User: The target is a leucine rich repeat protein from Leptospira interrogans.

Target sequence: MSDLVQLEELRLKACGVISSNELRPLVQLKSLDLEYSGIETCEDIAQMLLLEDLNLNACRRIRDFFPLRSLKRLSRLNMSHTFPDSISFLVELNNLKNLDITEAICSDLDSIVNLQNIEELKADSKIEKKWMAQQSKTK

Starting minibinder: SPLRISAKNPMPPAELNRILVRMSAEEIGAEFRRYKRVLTSDQRAVFALAYLRRRKADAEARQ

Predicted structure:
Amino acid sequence: MSDLVQLEELRLKACGVISSNELRPLVQLKSLDLEYSGIETCEDIAQMLLLEDLNLNACRRIRDFFPLRSLKRLSRLNMSHTFPDSISFLVELNNLKNLDITEAICSDLDSIVNLQNIEELKADSKIEKKWMAQQSKTK
Amino acid sequence: SPLRISAKNPMPPAELNRILVRMSAEEIGAEFRRYKRVLTSDQRAVFALAYLRRRKADAEARQ
């Protein structure tokens, strides 16, 4: 089998539209950058159980991010400029330390204040302030 | 080999893509093994995408 399926890092920014099922063979990925891609589902990404770093910035066609709850090693997630139905799955990502939800639009965005493991949050200023206030109370 | 990639003369990603999309999946894999130690991150992405798309096209043709 080709060495290409053993890749640990892949950056496809601005490389064109890709169907997420094309990525299924890359189960050894630790870092994946799909910024501005036209993917419509996270289901194939959710099979890449070794992922530590995932960039979905401006992936405007995904609505259901729930499958990402399987990525238990994920430490860095960029969901900026996305339209998630919910971010409730984030409570299941116990290794998640860096989160970017800048200009993400969803009805339960305020729930990020309950995330206990986040070390660096990028969000709109109102949400950042709420998160910072909650962090000082739980320390 | 139609590719002449080296650390001194790296091939631009767009040029690399134009060459790779005309190859079979087996040929793309062989060229990747030949050059993998001198590829930039962008060039590795071009190889991976070309390979995966060719594999997908081949699998669909068998069905």

All structures and binding effects here come from model predictions, and experiments might show something different.

The first mutant is N17R/A45G. Binder N17, in helix 1, has no stable contact, and A45, in helix 3, grazes target L10, R11 and L12. What happens?

Advisor: A predicted gain makes this the running best. Binder R17 brushes target A14 and C15, and G45 also reaches target C15. Binder P13 and D42 now pack against target A14, and D42 forms a salt bridge with target R11. Removing a methyl may let helix 3 settle closer, though either mutation could be responsible.

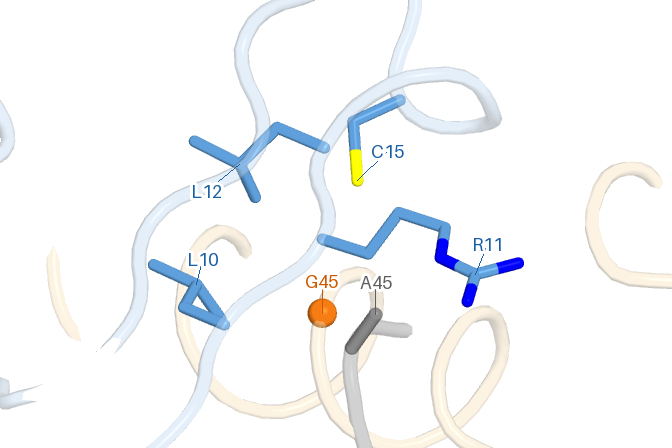
A45G beside target L10, R11, L12 and C15, with the old side chain gray, the new orange and target residues blue. In every panel, a dashed line is a polar contact in that particular model; the text counts only contacts that most of the models share.

User: What about D42Y/G45E? Binder D42 holds that salt bridge, and G45 lies against target L10 to L12.

Advisor: The predicted loss is large, with no reliable binding pose. Tyrosine gives up the charge pairing, and glutamate may not fit where glycine sits.

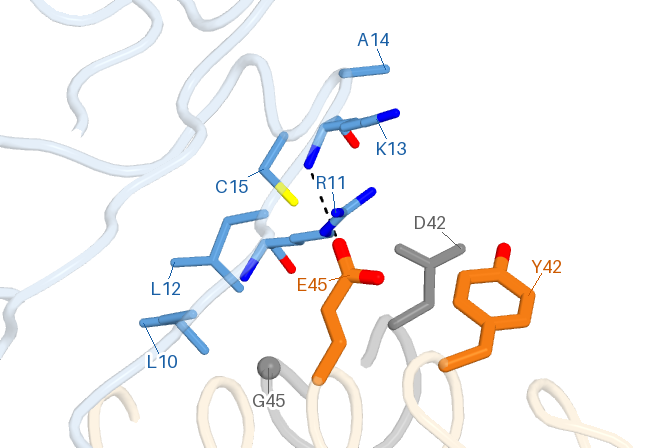
D42Y/G45E with target L10 through C15.

User: Next is R44A. Binder R44, in helix 3, lightly contacts target L10.

Advisor: That brings a predicted loss. Alanine only skims target L7 and is probably too short to cover this leucine-rich surface.

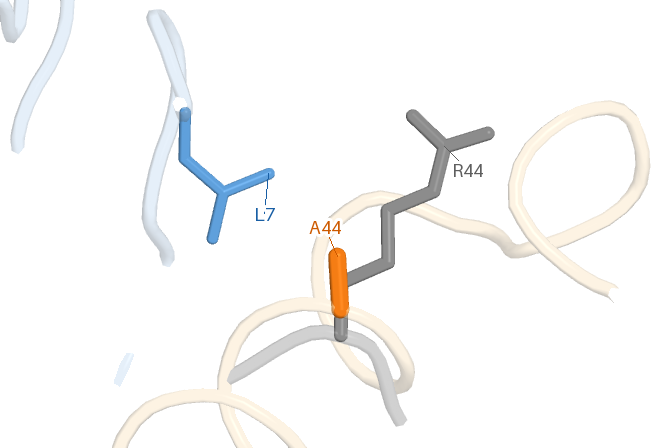
R44A near target L7.

User: And D42Y/Y51W? Binder D42 pairs with target R11, while Y51, farther along helix 3, rests on target L4.

Advisor: It is a predicted loss. Y42 packs against target R11 and K13, and W51 against target S2, L4 and V5. Binder S41 gains a hydrogen bond to target E9, but the salt bridge goes, along with packing by binder P13 and L49, which may outweigh the additions. Since D42Y retains a pose here, G45E probably contributed to the earlier collapse.

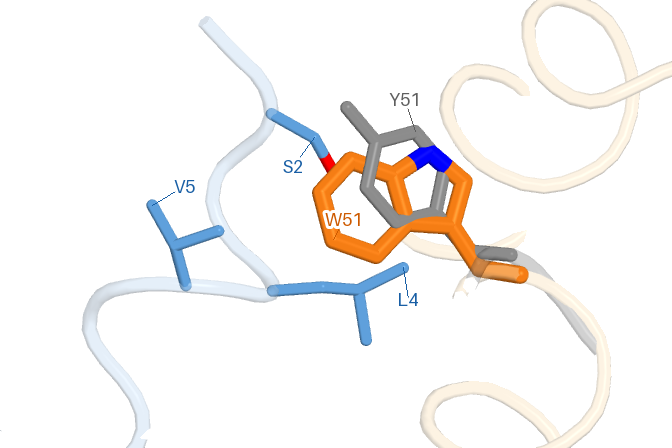
Y51W with target S2, L4 and V5.

User: How does R44I fare, replacing the arginine that brushes target L10?

Advisor: It gives a predicted gain and becomes the running best. I44 packs against target L7. Isoleucine likely supplies the hydrophobic bulk that alanine lacks, without arginine's charge and flexibility.

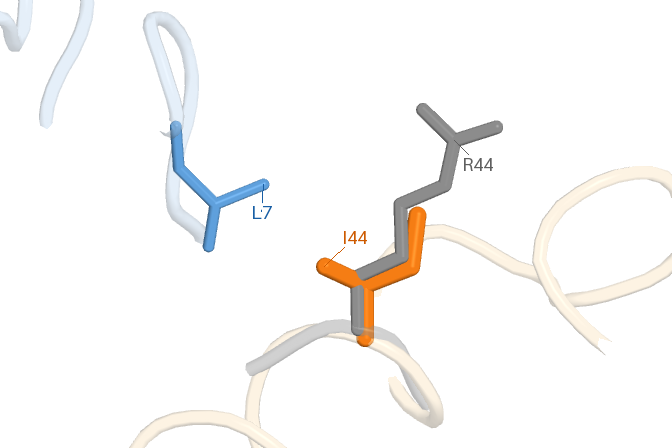
R44I near target L7.

User: Now K56R. Binder K56, late in helix 3, just reaches target N21.

Advisor: Predicted binding is essentially unchanged, so the running best keeps lysine. Arginine hydrogen-bonds to target N21, but a bond at the edge may add little when water competes for it.

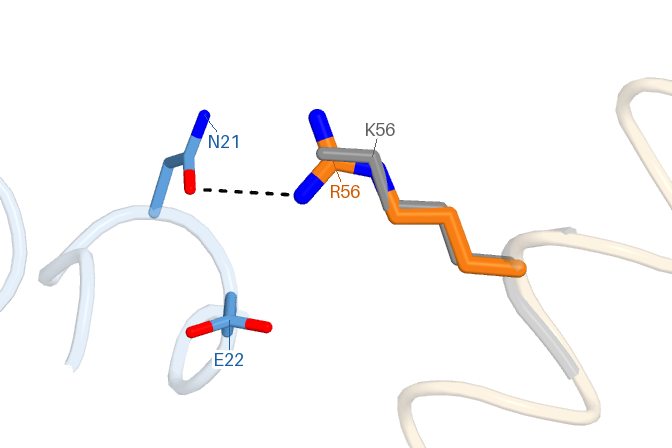
K56R with target N21 and E22.

User: Consider F47L/A48L/Y51Q/L52P, all in helix 3. Binder F47 grazes target L4, and A48 target L4, L7 and L10. Y51 packs against target S2 and L4, and L52 against target P25 and L26.

Advisor: A large predicted loss follows, without a dependable pose. Proline probably disrupts the helix, although the other mutations may contribute.

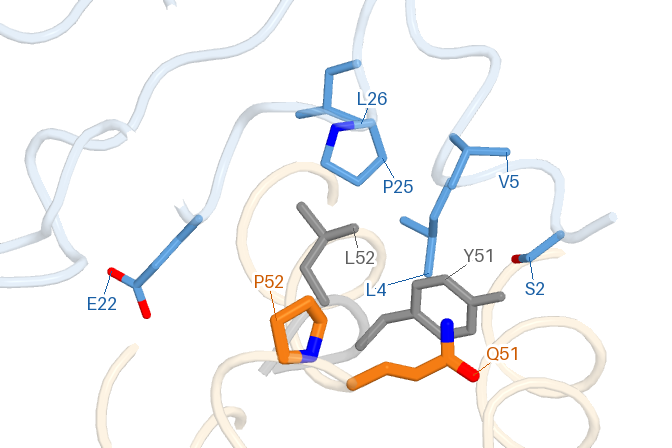
L52P and Y51Q laid onto the earlier pose, with target S2, L4, V5, E22, P25 and L26.

User: What does A48Y/R53H do? Binder A48 faces those target leucines, and R53, in helix 3, forms a salt bridge with target E22.

Advisor: No convincing pose emerges, and the predicted loss is large. Tyrosine may crowd the leucines, while the shorter, mostly neutral histidine is a poor substitute for arginine.

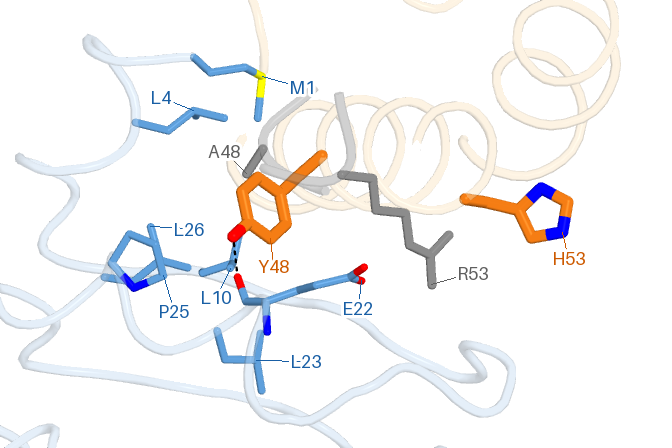
A48Y/R53H with target residues including L4, L10, E22 and L26.

User: Take L49F/R55D, in helix 3. Binder L49 packs against target C15, I18 and E22, and R55 brushes target V5 and P25.

Advisor: This mutant shows a large predicted loss. F49 keeps target C15 but trades I18 and E22 for V17. D55 makes no lasting contact, while binder A48 now packs on target L10. The rigid ring may fit less well, or aspartate may be unwelcome near target E22.

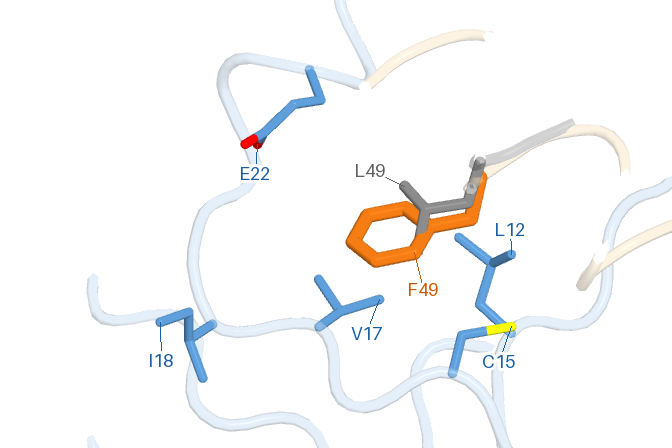
L49F with target L12, C15, V17, I18 and E22.

User: Next, F32E/Y51F/L52M/R53I. Binder F32, in helix 2, covers target D3 and L4. Y51 contacts target S2 and L4, L52 target P25 and L26, and R53 target E22.

Advisor: The pose becomes uncertain, with a large predicted loss. Glutamate would put a negative charge near target D3, and isoleucine cannot form the salt bridge. Both are plausible causes, but neither is isolated.

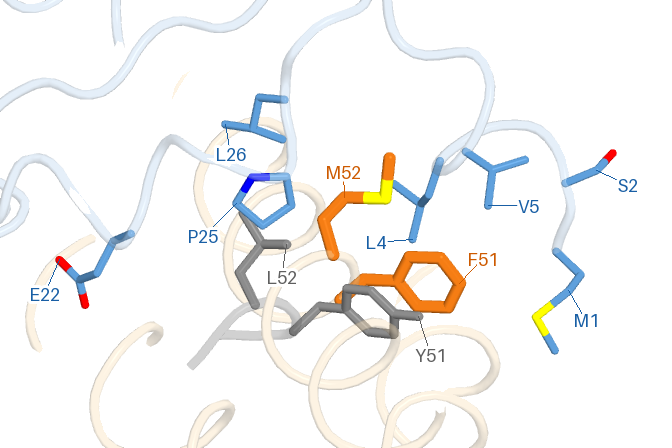
L52M and Y51F with target residues including S2, L4, P25 and L26.

User: And I28F/G45L? Binder I28, in helix 2, skims target L4, and G45 sits by target L10 to L12 and C15.

Advisor: Here the predicted loss is large, and no reliable pose remains. Leucine, like glutamate, may be too big for position 45, though I28F could also hurt.

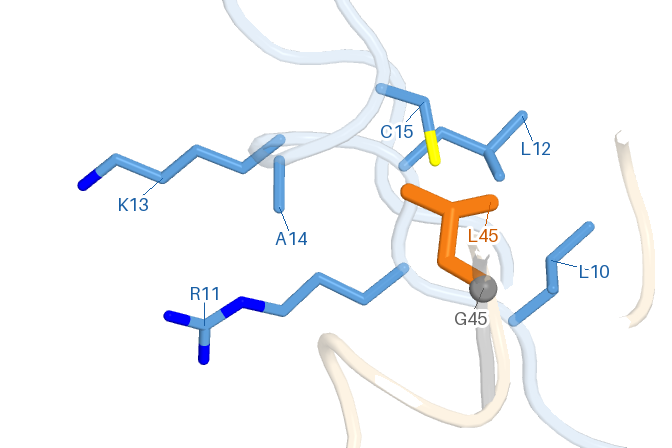
G45L laid onto the earlier pose, with target L10 through C15.

User: What about K36R? Binder K36, in helix 2, forms a salt bridge with target D3.

Advisor: There is no appreciable predicted change, and the running best stands. Arginine keeps the bridge, so either positive side chain seems adequate.

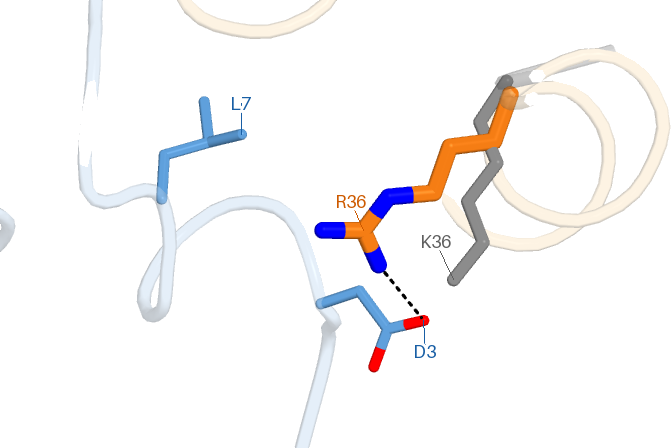
K36R with target D3 and L7.

User: Then G29E/K36R/V38L/A50V. In helix 2, binder G29 grazes target S2 and L4, and K36 pairs with target D3. Binder V38 and A50 have no stable target contacts.

Advisor: With a predicted gain, this becomes the running best. E29 packs against target S2 and hydrogen-bonds to it. R36 now only brushes target D3 and L7, while L38 and V50 still make no lasting contact. G29E is a plausible contributor, also because glutamate favors helices more than glycine does, but it is not tested alone.

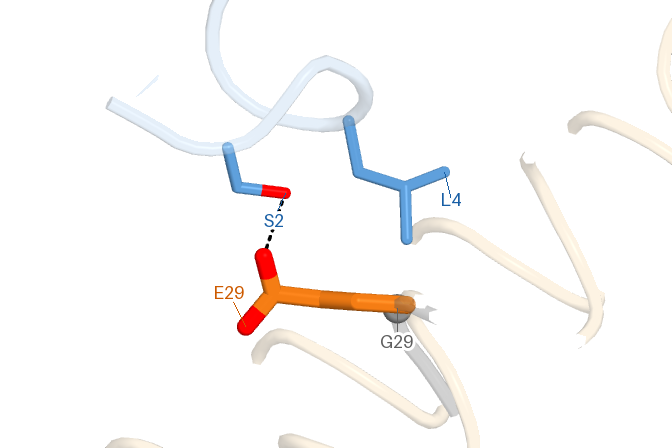
G29E with target S2 and L4.

User: How about E29V/F32Y/Q43E/A48V? Binder E29 bonds to target S2, and F32 covers target D3 and L4. In helix 3, Q43 has no stable contact, and A48 grazes target L4, L7 and L10.

Advisor: The result is a predicted loss. V29 cannot keep the hydrogen bond, Y32 packs only against target L4, and E43 stays uninvolved. V48 packs against target L4, L10 and L26, and binder R53 bonds to the backbone of target V17, but binder I44 loses its packing on target L7. The added contacts apparently fail to compensate.

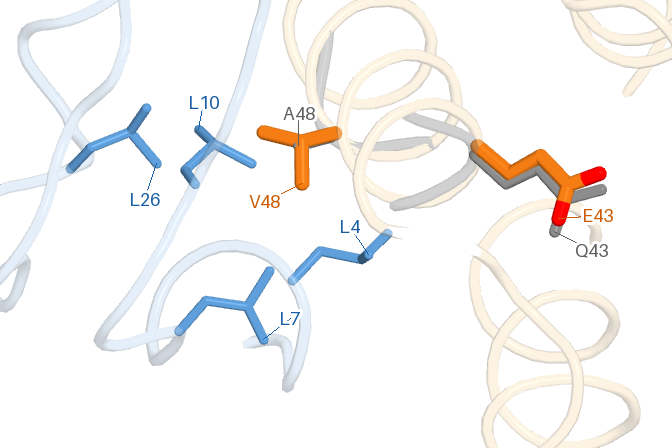
A48V and Q43E with target L4, L7, L10 and L26.

User: Next is V46D/L52H, in helix 3. Binder V46 just reaches target C15, and L52 rests on target P25 and L26.

Advisor: A large predicted loss leaves no trustworthy pose. Both mutations bring polar groups to nonpolar surfaces, where shedding water is probably costly.

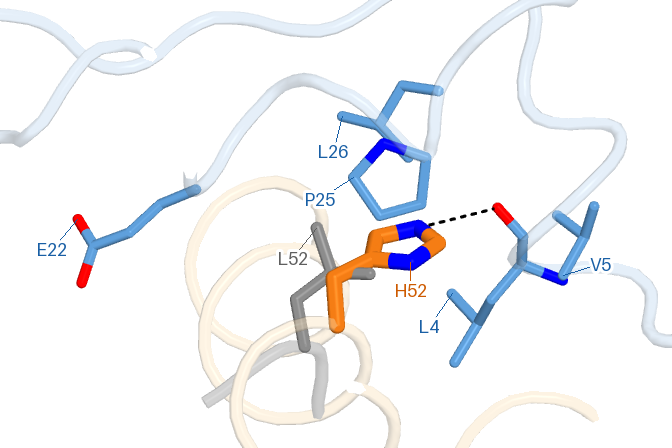
L52H with target L4, V5, E22, P25 and L26.

User: And Y51Q/R55L? Binder Y51 packs against target S2 and L4, and R55 skims target V5.

Advisor: This one is a predicted loss. Q51 packs only against target L4, and L55 still skims target V5. Binder F47 gains packing on target L4, and binder E29 bonds to the backbone of target D3 but nears its negative charge. Binder S41 loses packing on target R11, and binder L49 on target I18. Removing the ring may shift the fit, though R55L could share responsibility.

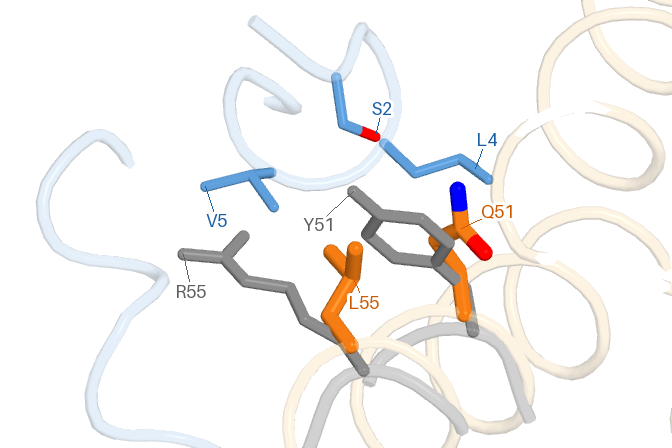
Y51Q/R55L with target S2, L4 and V5.

User: What happens with D42E/G45Y? Binder D42 pairs with target R11 and packs on target A14, while G45 lies by target L10 to L12 and C15.

Advisor: The predicted loss is large, with no settled pose. D42E preserves the charge, so the bulky tyrosine at 45 is the likelier cause.

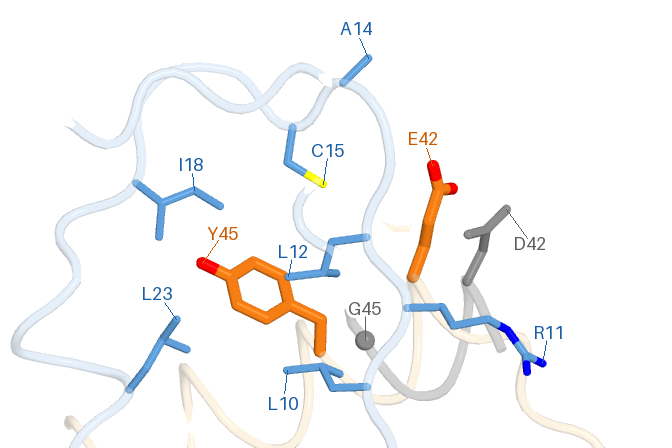
D42E/G45Y with target residues including L10, R11, L12, A14 and C15.

User: Which design is best overall, and what does this target want?

Advisor: The best carries N17R/G29E/K36R/V38L/R44I/A45G/A50V, with a large predicted gain over the start and a confidently modelled interface.

Final sequence: SPLRISAKNPMPPAELRRILVRMSAEEIEAEFRRYRRLLTSDQIGVFALVYLRRRKADAEARQ

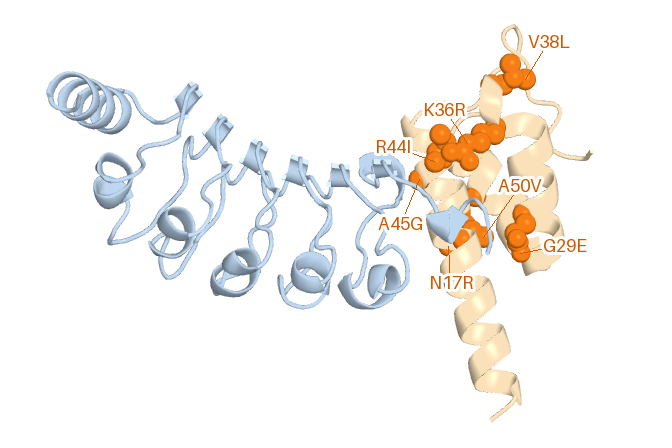
The final complex, with the target pale blue, the binder pale orange and side chains that differ from the start as orange spheres.

The predictions favor a hydrophobic face on binder helix 3: isoleucine at 44 against target L7, leucine at 49 against target C15 and I18, and leucine at 52 against target P25 and L26. Aromatic binder F32 and Y51 cover target L4, and binder P13 rests on target A14.

Around that face, they favor complementary polar groups: binder D42 pairing with target R11, binder R53 with target E22, and binder E29 hydrogen-bonding to target S2. Lysine and arginine serve about equally at binder 36 and 56.

They also favor keeping glycine at binder 45 and alanine at 48. Avoid bulk at those positions, proline or polar residues at 52, losing the salt bridges at 42 and 53, and shrinking 44 to alanine. Apart from the last, these cautions rest on combined mutations, so each individual effect is an inference.